The target is the ribosomal silencing factor RsfS from a Bacteroidales bacterium, possibly one domain of it. Proteins of this family bind the large ribosomal subunit and keep it from joining the small one.
Target sequence: MAKRIRKDKKTAQELLNIIIEAADEKKAQNIVALDLTPFETRVCDYFVICHADTTIQIESIVENIQVKTKKELNDAPFSVEGKQNSYWVILDYVNIVVHVMQTQAREYYELEKLWADAAIVKPKNVV

The binder is a nanobody, a single antibody domain that reaches its target mostly through three loops, CDR1 to CDR3. Residues are numbered straight along each chain, not by an antibody scheme.
Starting binder sequence: QVQLQESGGGLVQAGGSLRLSCAASGNPSGSYIMGWYRQAPGKEREFVAAIFRNGLAKYADSVKGRFTISRDNAKNTVYLQMNSLKPEDTAVYYCASAGFDYWGQGTQVTVSS

The predicted pose of the binder on its target:
């Protein structure tokens, strides 16, 4: 049985910032963070969604996120799915779930639309 | 290795019901998101419904209110209950794991008028 361990708000914000910075370093496009905390039956506290055009770019983004979160916070994802084809990779950090998608997948499935009323935390370039 | 197997498709009259099943093997906890997708002849594959690990479900607008996705973790199976079927629901229905590493081979649903 998988365990989910909720991080406190300050730790979750640090993790969120490092994830966004790591994705930006590897040129992830249109990085969006969605704040799901207002929703009582939420799957996590934040989504981070970004895309890139090629499998190699997706792999680079995913690897850099894991490397930086491990190095800076000693944090690793609870699970990683989708790495086999790297069309849509999901990194589950429990409070934060990261979606790194090829451009076609992001446009086709429109994950943001499913939570269209979620507040955007960082809708543009990372500081 | 995860394998997905759909079943439950068939021919049904408009207004009828079908229940599709997607049995997963090789990953007993299941995927973070399991989803149903469909592809009608000459159309692109489209999203139908998804269920998250915590049981939260999301639906395409075209099926909301008529279709229900559910999950039985003990059987490692995801279901799609399809009610009030219409001819435009005719398609091959696929289940897929998070990230689309794994797809089933599909099950045909045909709704006659």
């Amino acid at each position: 049985m998988a365990k989910r361990i909720r991080k406190d708000k300050k730790t979750a914000q640090e993790l969120l910032n490092i994830i966004i910075e790591a994705a930006d370093e590897k040129k992830a496009q249109n990085i969006v963070a969605l704040d799901l905390t207002p929703f009582e039956t939420r799957v996590c506290d934040y989504f981070v969604i970004c895309h890139a055009d090629t499998t190699i770019q997706i792999e680079s983004i995913v690897e850099n996120i894991q490397v930086k979160t491990k190095k800076e916070l000693n944090d690793a994802p609870f699970s990683v799915e989708g790495k086999q084809n790297s069309y849509w990779v999901i990194l589950d950090y429990v409070n934060i779930v990261v979606h790194v998608m090829q451009t076609q997948a992001r446009e086709y499935y429109e994950l943001e639309k499913l939570w269209a009323d979620a507040a955007i935390v960082k809708p543009k370039n990372v500081v | 290795q995860v394998q997905l197997q759909e079943s439950g498709g068939g021919l049904v009259q408009a207004g009828g019901s079908l229940r599709l099943s997607c049995a997963a093997s090789g990953n007993p906890s299941g995927s973070y998101i399991m989803g149903w997708y469909r592809q009608a002849p000459g159309k692109e594959r489209e999203f139908v419904a998804a269920i998250f690990r915590n049981g939260l479900a999301k639906y395409a607008d075209s099926v909301k209110g008529r279709f229900t996705i559910s999950r039985d973790n003990a059987k490692n199976t995801v279901y799609l209950q399809m009610n009030s079927l219409k001819p435009e629901d005719t398609a091959v229905y696929y289940c897929a794991s998070a990230g689309f590493d794994y797809w089933g081979q599909g099950t045909q649903v045909t709704v006659s008028s």

The site on the target mixes greasy and polar surface. W88, I90 and V97 lie on strands, Y108, Y109 and L114 on helices, and V43 and W115 in loops. Among them sit the acid E81 and a polar loop running from G82 to N85. In the starting model, CDR1 covers W88 and E81, CDR2 lies over V43 and W115, and CDR3 reaches the G82 to N85 loop and Y109. Every structure here, and every verdict on binding, was computed; nothing was measured in a lab.

Trial 1 made one substitution in CDR3, G to N at position 99. Probably, it leaves the binder holding the target less tightly, so the starting design remained the parent. G99 had only light contact with G82, N85, W88 and I90, and the model could not place N99 reliably. One inference is that a larger, polar side chain was hard to fit beside W88 and I90 in this arrangement.

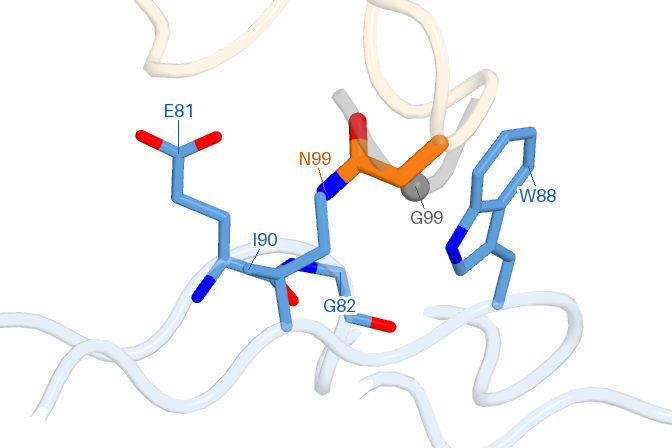
G to N at position 99 of the binder, old side chain gray and new one orange, near E81, G82, W88 and I90 of the target in blue. Only one of the repeated predictions is pictured each time, with dashes for its possible hydrogen bonds; the text follows the consensus of the predictions, so the two can differ.

Trial 2 paired K to A at position 58, in CDR2, with F to R at position 100, in CDR3. So here's the deal with this double variant: it is predicted to bind far worse, and the parent stood. K58 had hydrogen-bonded to the backbone of L114 and packed against L114 and W115, while F100 sat among Y87, W88 and Y109. Neither new residue was placed with confidence. Putting a charge among those aromatic rings may have hurt, though the pair can't be separated here.

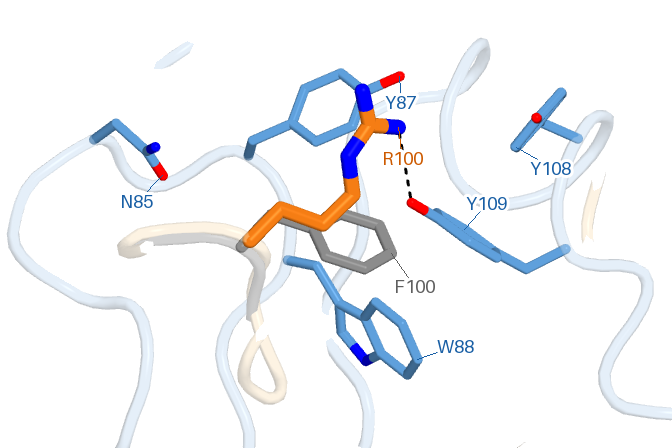
F to R at position 100 of the binder, near N85, Y87, W88, Y108 and Y109 of the target.

Trial 3 changed I to L at position 33, in CDR1. The predicted verdict was stabilizing for binding, by a plain margin, and L33 was carried into the new parent. Both side chains are greasy, similar in size and packed against W88. Around them, Y32 gained packing on H99 and the backbone of G99 a hydrogen bond to N85, while K58 lost its bond to the backbone of L114. With gains and losses both present, the contacts don't really explain the improvement.

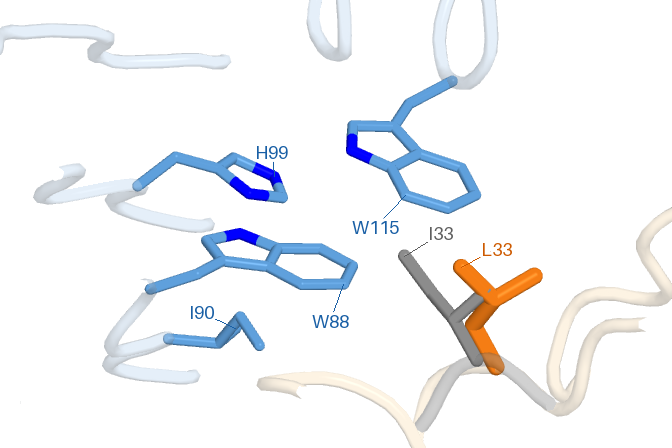
I to L at position 33 of the binder, near W88, I90, H99 and W115 of the target.

Trial 4 combined F to L at position 52, in CDR2, with G to L at position 99. With both in place, this binder is predicted to grip the target far worse, and the parent was unchanged. F52 had packed on V43, and the backbone of G99 had bonded to N85. The model gave no reliable position for either leucine. A bulky side chain in place of glycine may have crowded CDR3, but the two effects were never split.

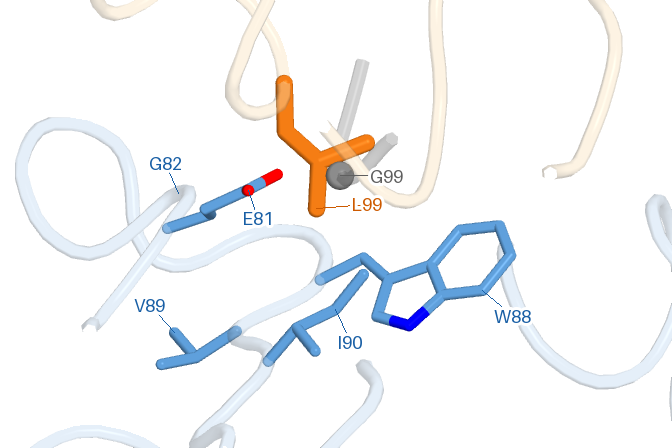
G to L at position 99 of the binder, near E81, G82, W88, V89 and I90 of the target.

Trial 5 swapped R to K at position 53, in CDR2. Should this substitution be adopted, the target is expected to be held more weakly, so R53 stayed. In this parent, R53 formed a salt bridge with D92 and hydrogen bonds to the backbone of V43 and V94. K53 kept the positive charge but lost all of that, leaving only a light touch on F78. Arginine can make several hydrogen bonds at once more readily than lysine, which may be the difference.

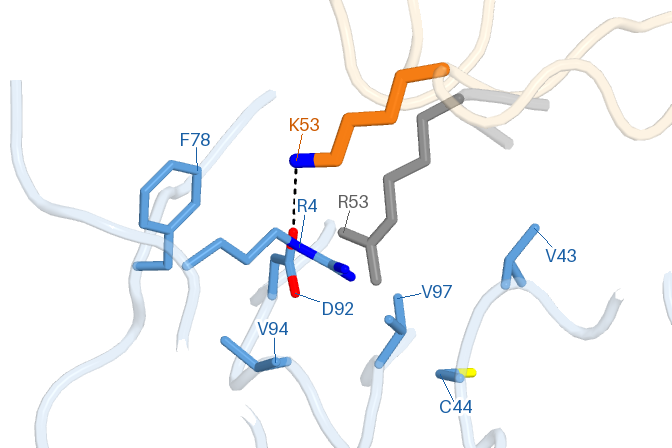
R to K at position 53 of the binder, near R4, V43, C44, F78, D92, V94 and V97 of the target.

Trial 6 tried L to Q at position 33 together with G to N at position 99. The pair was evaluated for its effect on binding, and the predicted call is strongly unfavorable; the parent held. The binder shifted on the target. N99 now packed on W88 and I90 and hydrogen-bonded to the backbone of W88, but Q33 lost its hold on W88, and F100 lost its contacts with N85 and Y87. Polar glutamine is probably a poor stand-in for leucine beside tryptophan, though N99 may share the blame.

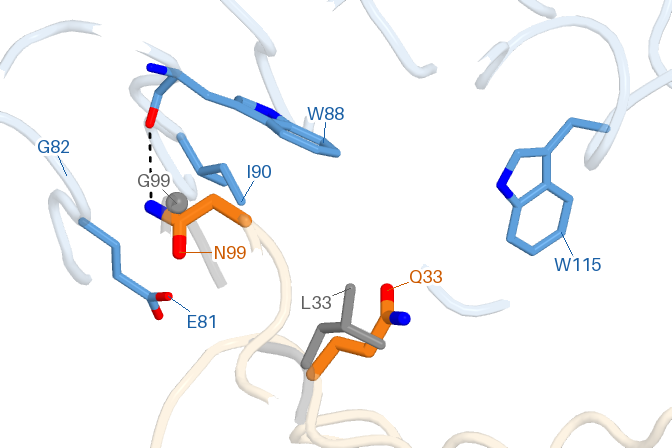
L to Q at position 33 and G to N at position 99 of the binder, near E81, G82, W88, I90 and W115 of the target.

Trial 7 put A to R at position 98 and D to N at position 101, both in CDR3. Probably, the two together leave the binder holding the target far less tightly, and neither was kept. A98 had made only light contacts, while D101 had hydrogen-bonded along the backbone from G82 to N85 and to the side chain of N85. Neither replacement was placed with confidence. Arginine is much larger than alanine and may not have fitted, but the asparagine could also have contributed.

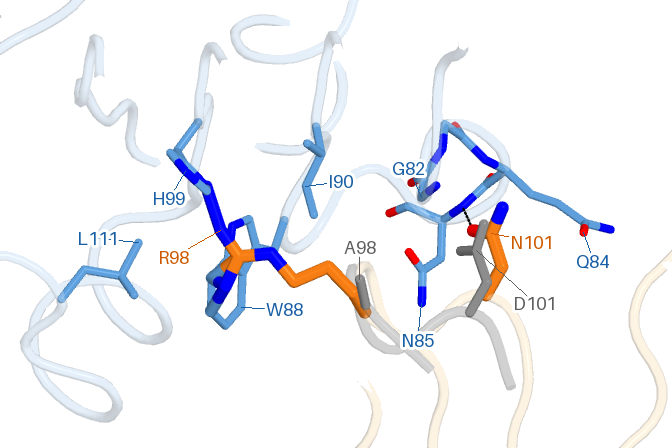
A to R at position 98 and D to N at position 101 of the binder, near G82, K83, Q84, N85, W88, I90, H99 and L111 of the target.

Trial 8 made a single substitution, F to Y at position 100. So here's the deal: this variant is predicted to bind worse, and F100 stayed in the parent. Y100 kept its predecessor's packing on Y87, W88 and Y109 and its backbone bond to N85. Nearby, G99 lost its own backbone bond to N85. The added hydroxyl makes the ring more polar, perhaps a slight mismatch in such aromatic surroundings.

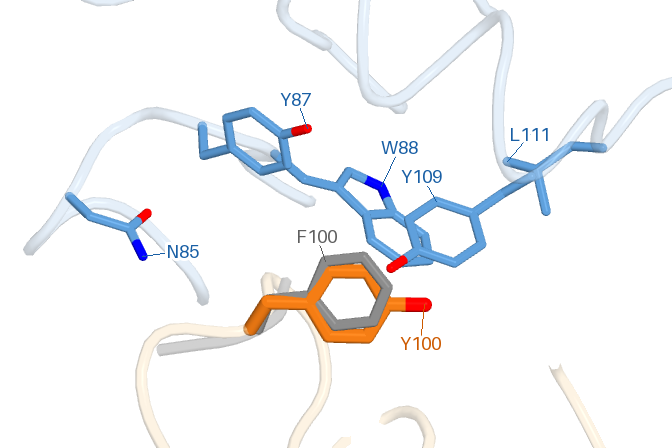
F to Y at position 100 of the binder, near N85, Y87, W88, Y109 and L111 of the target.

Trial 9 joined K to F at position 58 with A to M at position 98. The predicted verdict was destabilizing for binding, and the parent did not change. F58 packed on L111 and L114, where K58 had only brushed L114. M98 touched E81 and G82 lightly but no longer reached W88 or I90. Y32 lost H99, and G99 lost its backbone bond to N85. Since new greasy packing came with a poorer result, the contacts leave the cause open.

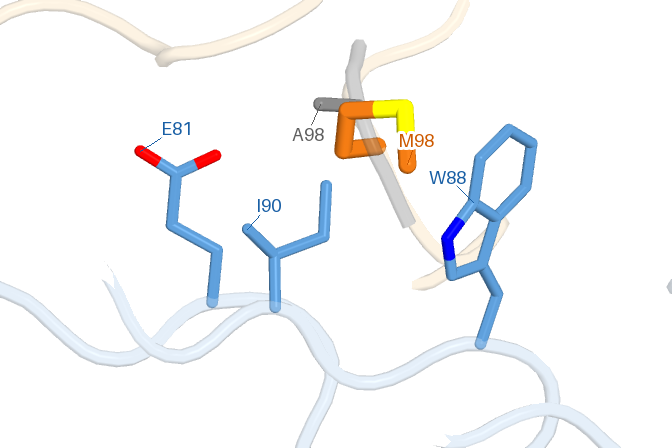
A to M at position 98 of the binder, near E81, W88 and I90 of the target.

Trial 10 paired A to M at position 98 with G to N at position 99. With both, this binder is predicted to grip the target better, and the pair entered the new parent. The binder settled differently: M98 packed on Y109, while N99 hydrogen-bonded to E81 and packed on W88 and I90. R53 traded its salt bridge with D92 for one with E81, and F100 gave up its backbone bond to N85. Methionine is greasy and flexible, which plausibly suits Y109, but the gain belongs to the pair.

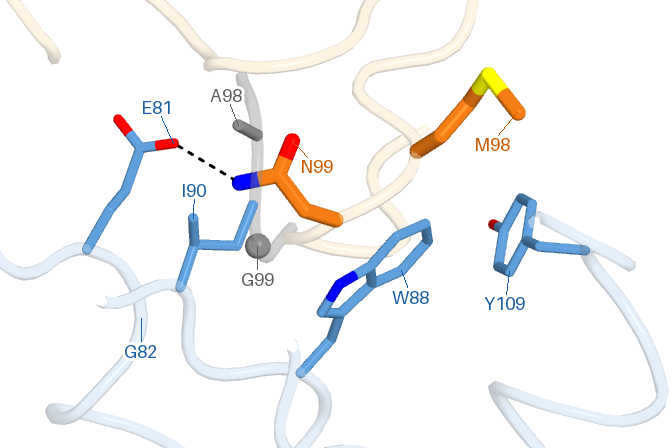
A to M at position 98 and G to N at position 99 of the binder, near E81, G82, W88, I90 and Y109 of the target.

Trial 11 brought F to Y at position 100 and D to N at position 101. Should both be adopted, the target is expected to be held more tightly, and they became part of the parent. In the shifted arrangement, residue 100 packed on E81 and G82, and residue 101 packed on Y87 and Y109 and hydrogen-bonded to Y109. All those contacts survived the swap. Tyrosine's extra polarity may suit this spot beside an acid better than phenylalanine, though the asparagine arrived with it.

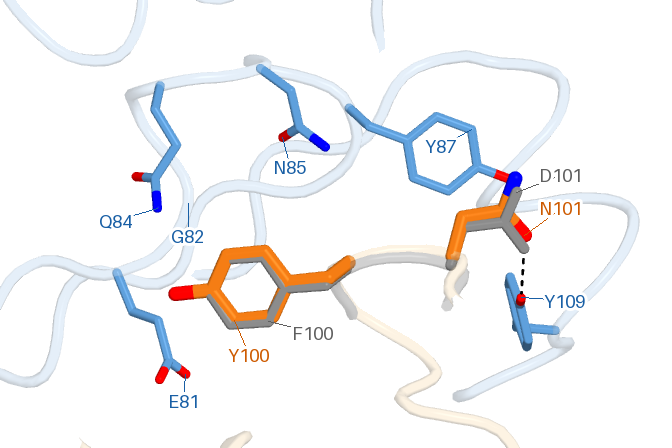
F to Y at position 100 and D to N at position 101 of the binder, near E81, G82, Q84, N85, Y87 and Y109 of the target.

Trial 12 combined N to Y at position 54, in CDR2, with Y to R at position 100. The pair was evaluated for its effect on binding, and the predicted call is strongly unfavorable, so the parent stood. Y54 left V43 to pack on R4 and hydrogen-bond to D92, while R100 formed a salt bridge with E81. Y32 lost H99, and L56 lost R42. On paper the new contacts look attractive, and they don't account for so large a drop.

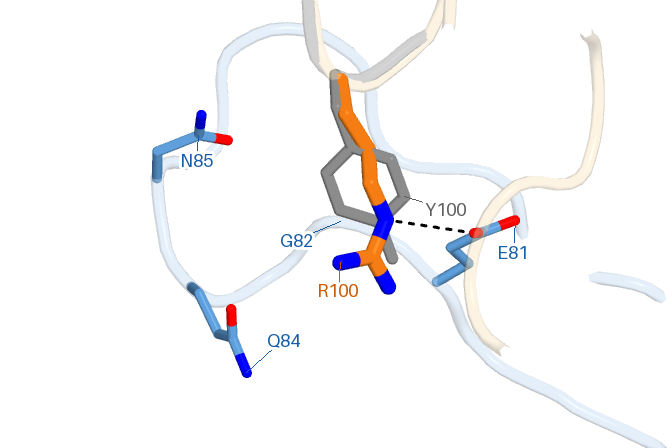
Y to R at position 100 of the binder, near E81, G82, Q84 and N85 of the target.

Trial 13 changed F to T at position 52 and N to L at position 99. Probably, these leave the binder holding the target far less tightly, and both were dropped. F52 had packed on V43, F47 and W115 of the target, and N99 on W88 and I90. The model could place neither newcomer with confidence. Threonine is smaller and more polar than phenylalanine, so it may have covered that greasy patch poorly, but L99 is an equally open suspect.

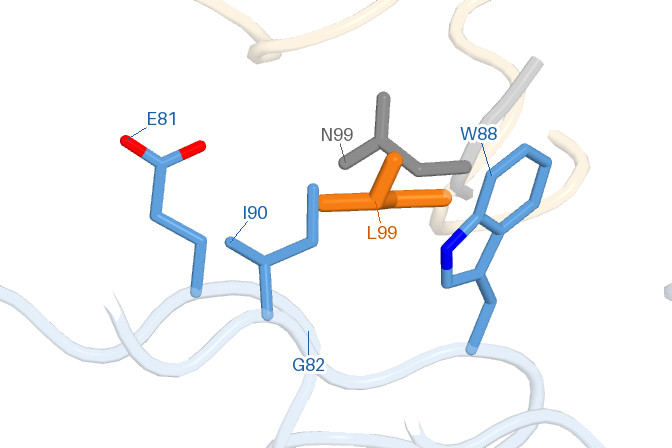
N to L at position 99 of the binder, near E81, G82, W88 and I90 of the target.

Trial 14 replaced R with N at position 53. So here's the deal with this variant: it is predicted to bind about the same, and the parent kept R53. The arginine had a salt bridge with E81, and N53 made no lasting contact with the target at all. The inference is that this one charge pair was adding little in the current arrangement.

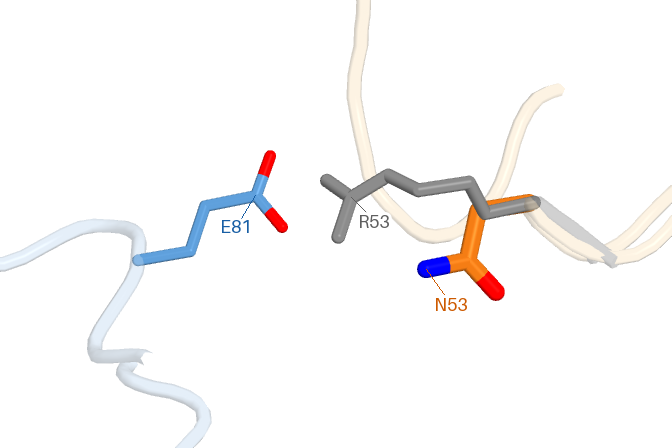
R to N at position 53 of the binder, near E81 of the target.

Trial 15 set F to I at position 52 beside K to A at position 58. The predicted verdict was neutral for binding, and the parent was left alone. I52 still packed on F47 and W115 of the target but lost V43. A58 kept its packing on L114 and W115 without the hydrogen bond to the backbone of L114. Isoleucine is still greasy, which may be why the patch tolerated it.

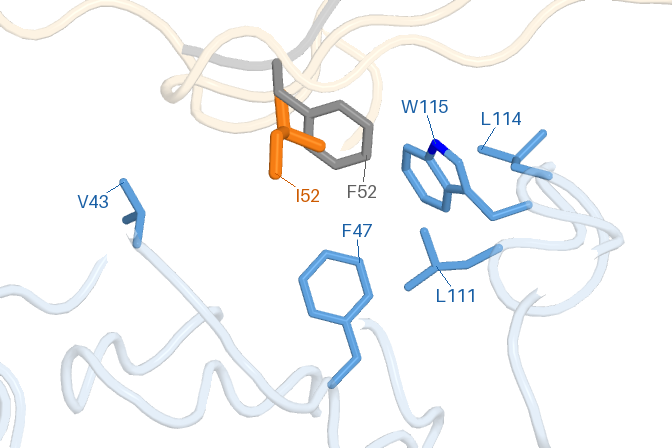
F to I at position 52 of the binder, near V43, F47, L111, L114 and W115 of the target.

Trial 16 took N to S at position 54 and N to D at position 101. With the two together, this binder is predicted to grip the target about the same, and the parent was not replaced. S54 only grazed V43, where N54 had packed. D101 kept the packing on Y87 and Y109 and the hydrogen bond to Y109. Asparagine and aspartate are close in size, which fits their similar contacts here.

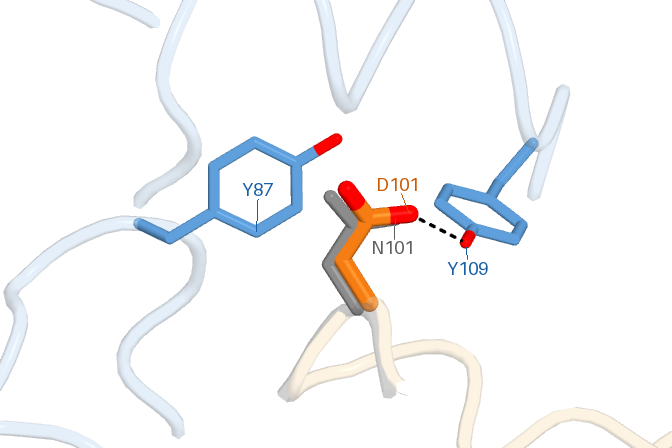
N to D at position 101 of the binder, near Y87 and Y109 of the target.

The overall best was therefore the parent set in trial 11. It differs from the starting design by L33, M98, N99, Y100 and N101, and is predicted to bind far better.
Final binder sequence: QVQLQESGGGLVQAGGSLRLSCAASGNPSGSYLMGWYRQAPGKEREFVAAIFRNGLAKYADSVKGRFTISRDNAKNTVYLQMNSLKPEDTAVYYCASMNYNYWGQGTQVTVSS

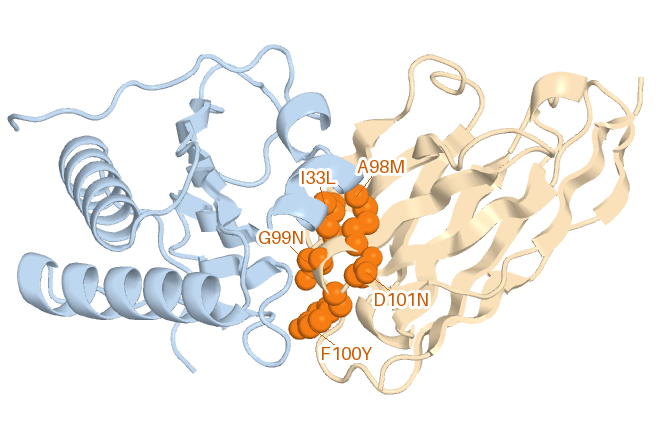
The whole final complex, target in pale blue and binder in pale orange, with the side chains that differ from the start shown as orange spheres.

What does this target want from a binder? The predictions favor a greasy residue at position 33, facing W88: leucine beat isoleucine, and glutamine did badly, although it came with a second change. Position 52 seems to want greasy bulk against V43, F47 and W115. Isoleucine passed there alongside K58A, while leucine and threonine appeared only in pairs that failed.

CDR3 works as a unit. N99 looked poor alone in the starting design, yet good beside M98 once the binder had shifted, with methionine on Y109 and asparagine by W88 and I90. Leucine at 99 failed in both pairs that carried it. Y100 likewise lost ground among aromatic rings but was part of a gain beside E81 and G82. Arginine at 100 is best avoided, since both pairs containing it fell far behind, even with a salt bridge to E81. At 101, asparagine and aspartate look interchangeable in the final arrangement, as far as a paired test can show.

Polar contacts at the edge matter less consistently. R53 seemed useful when it held D92 and the backbone of V43 and V94, but dispensable when it held only E81. The broader lesson is to judge a side chain by the neighbors it has in the current model, and to test it again when the binder moves.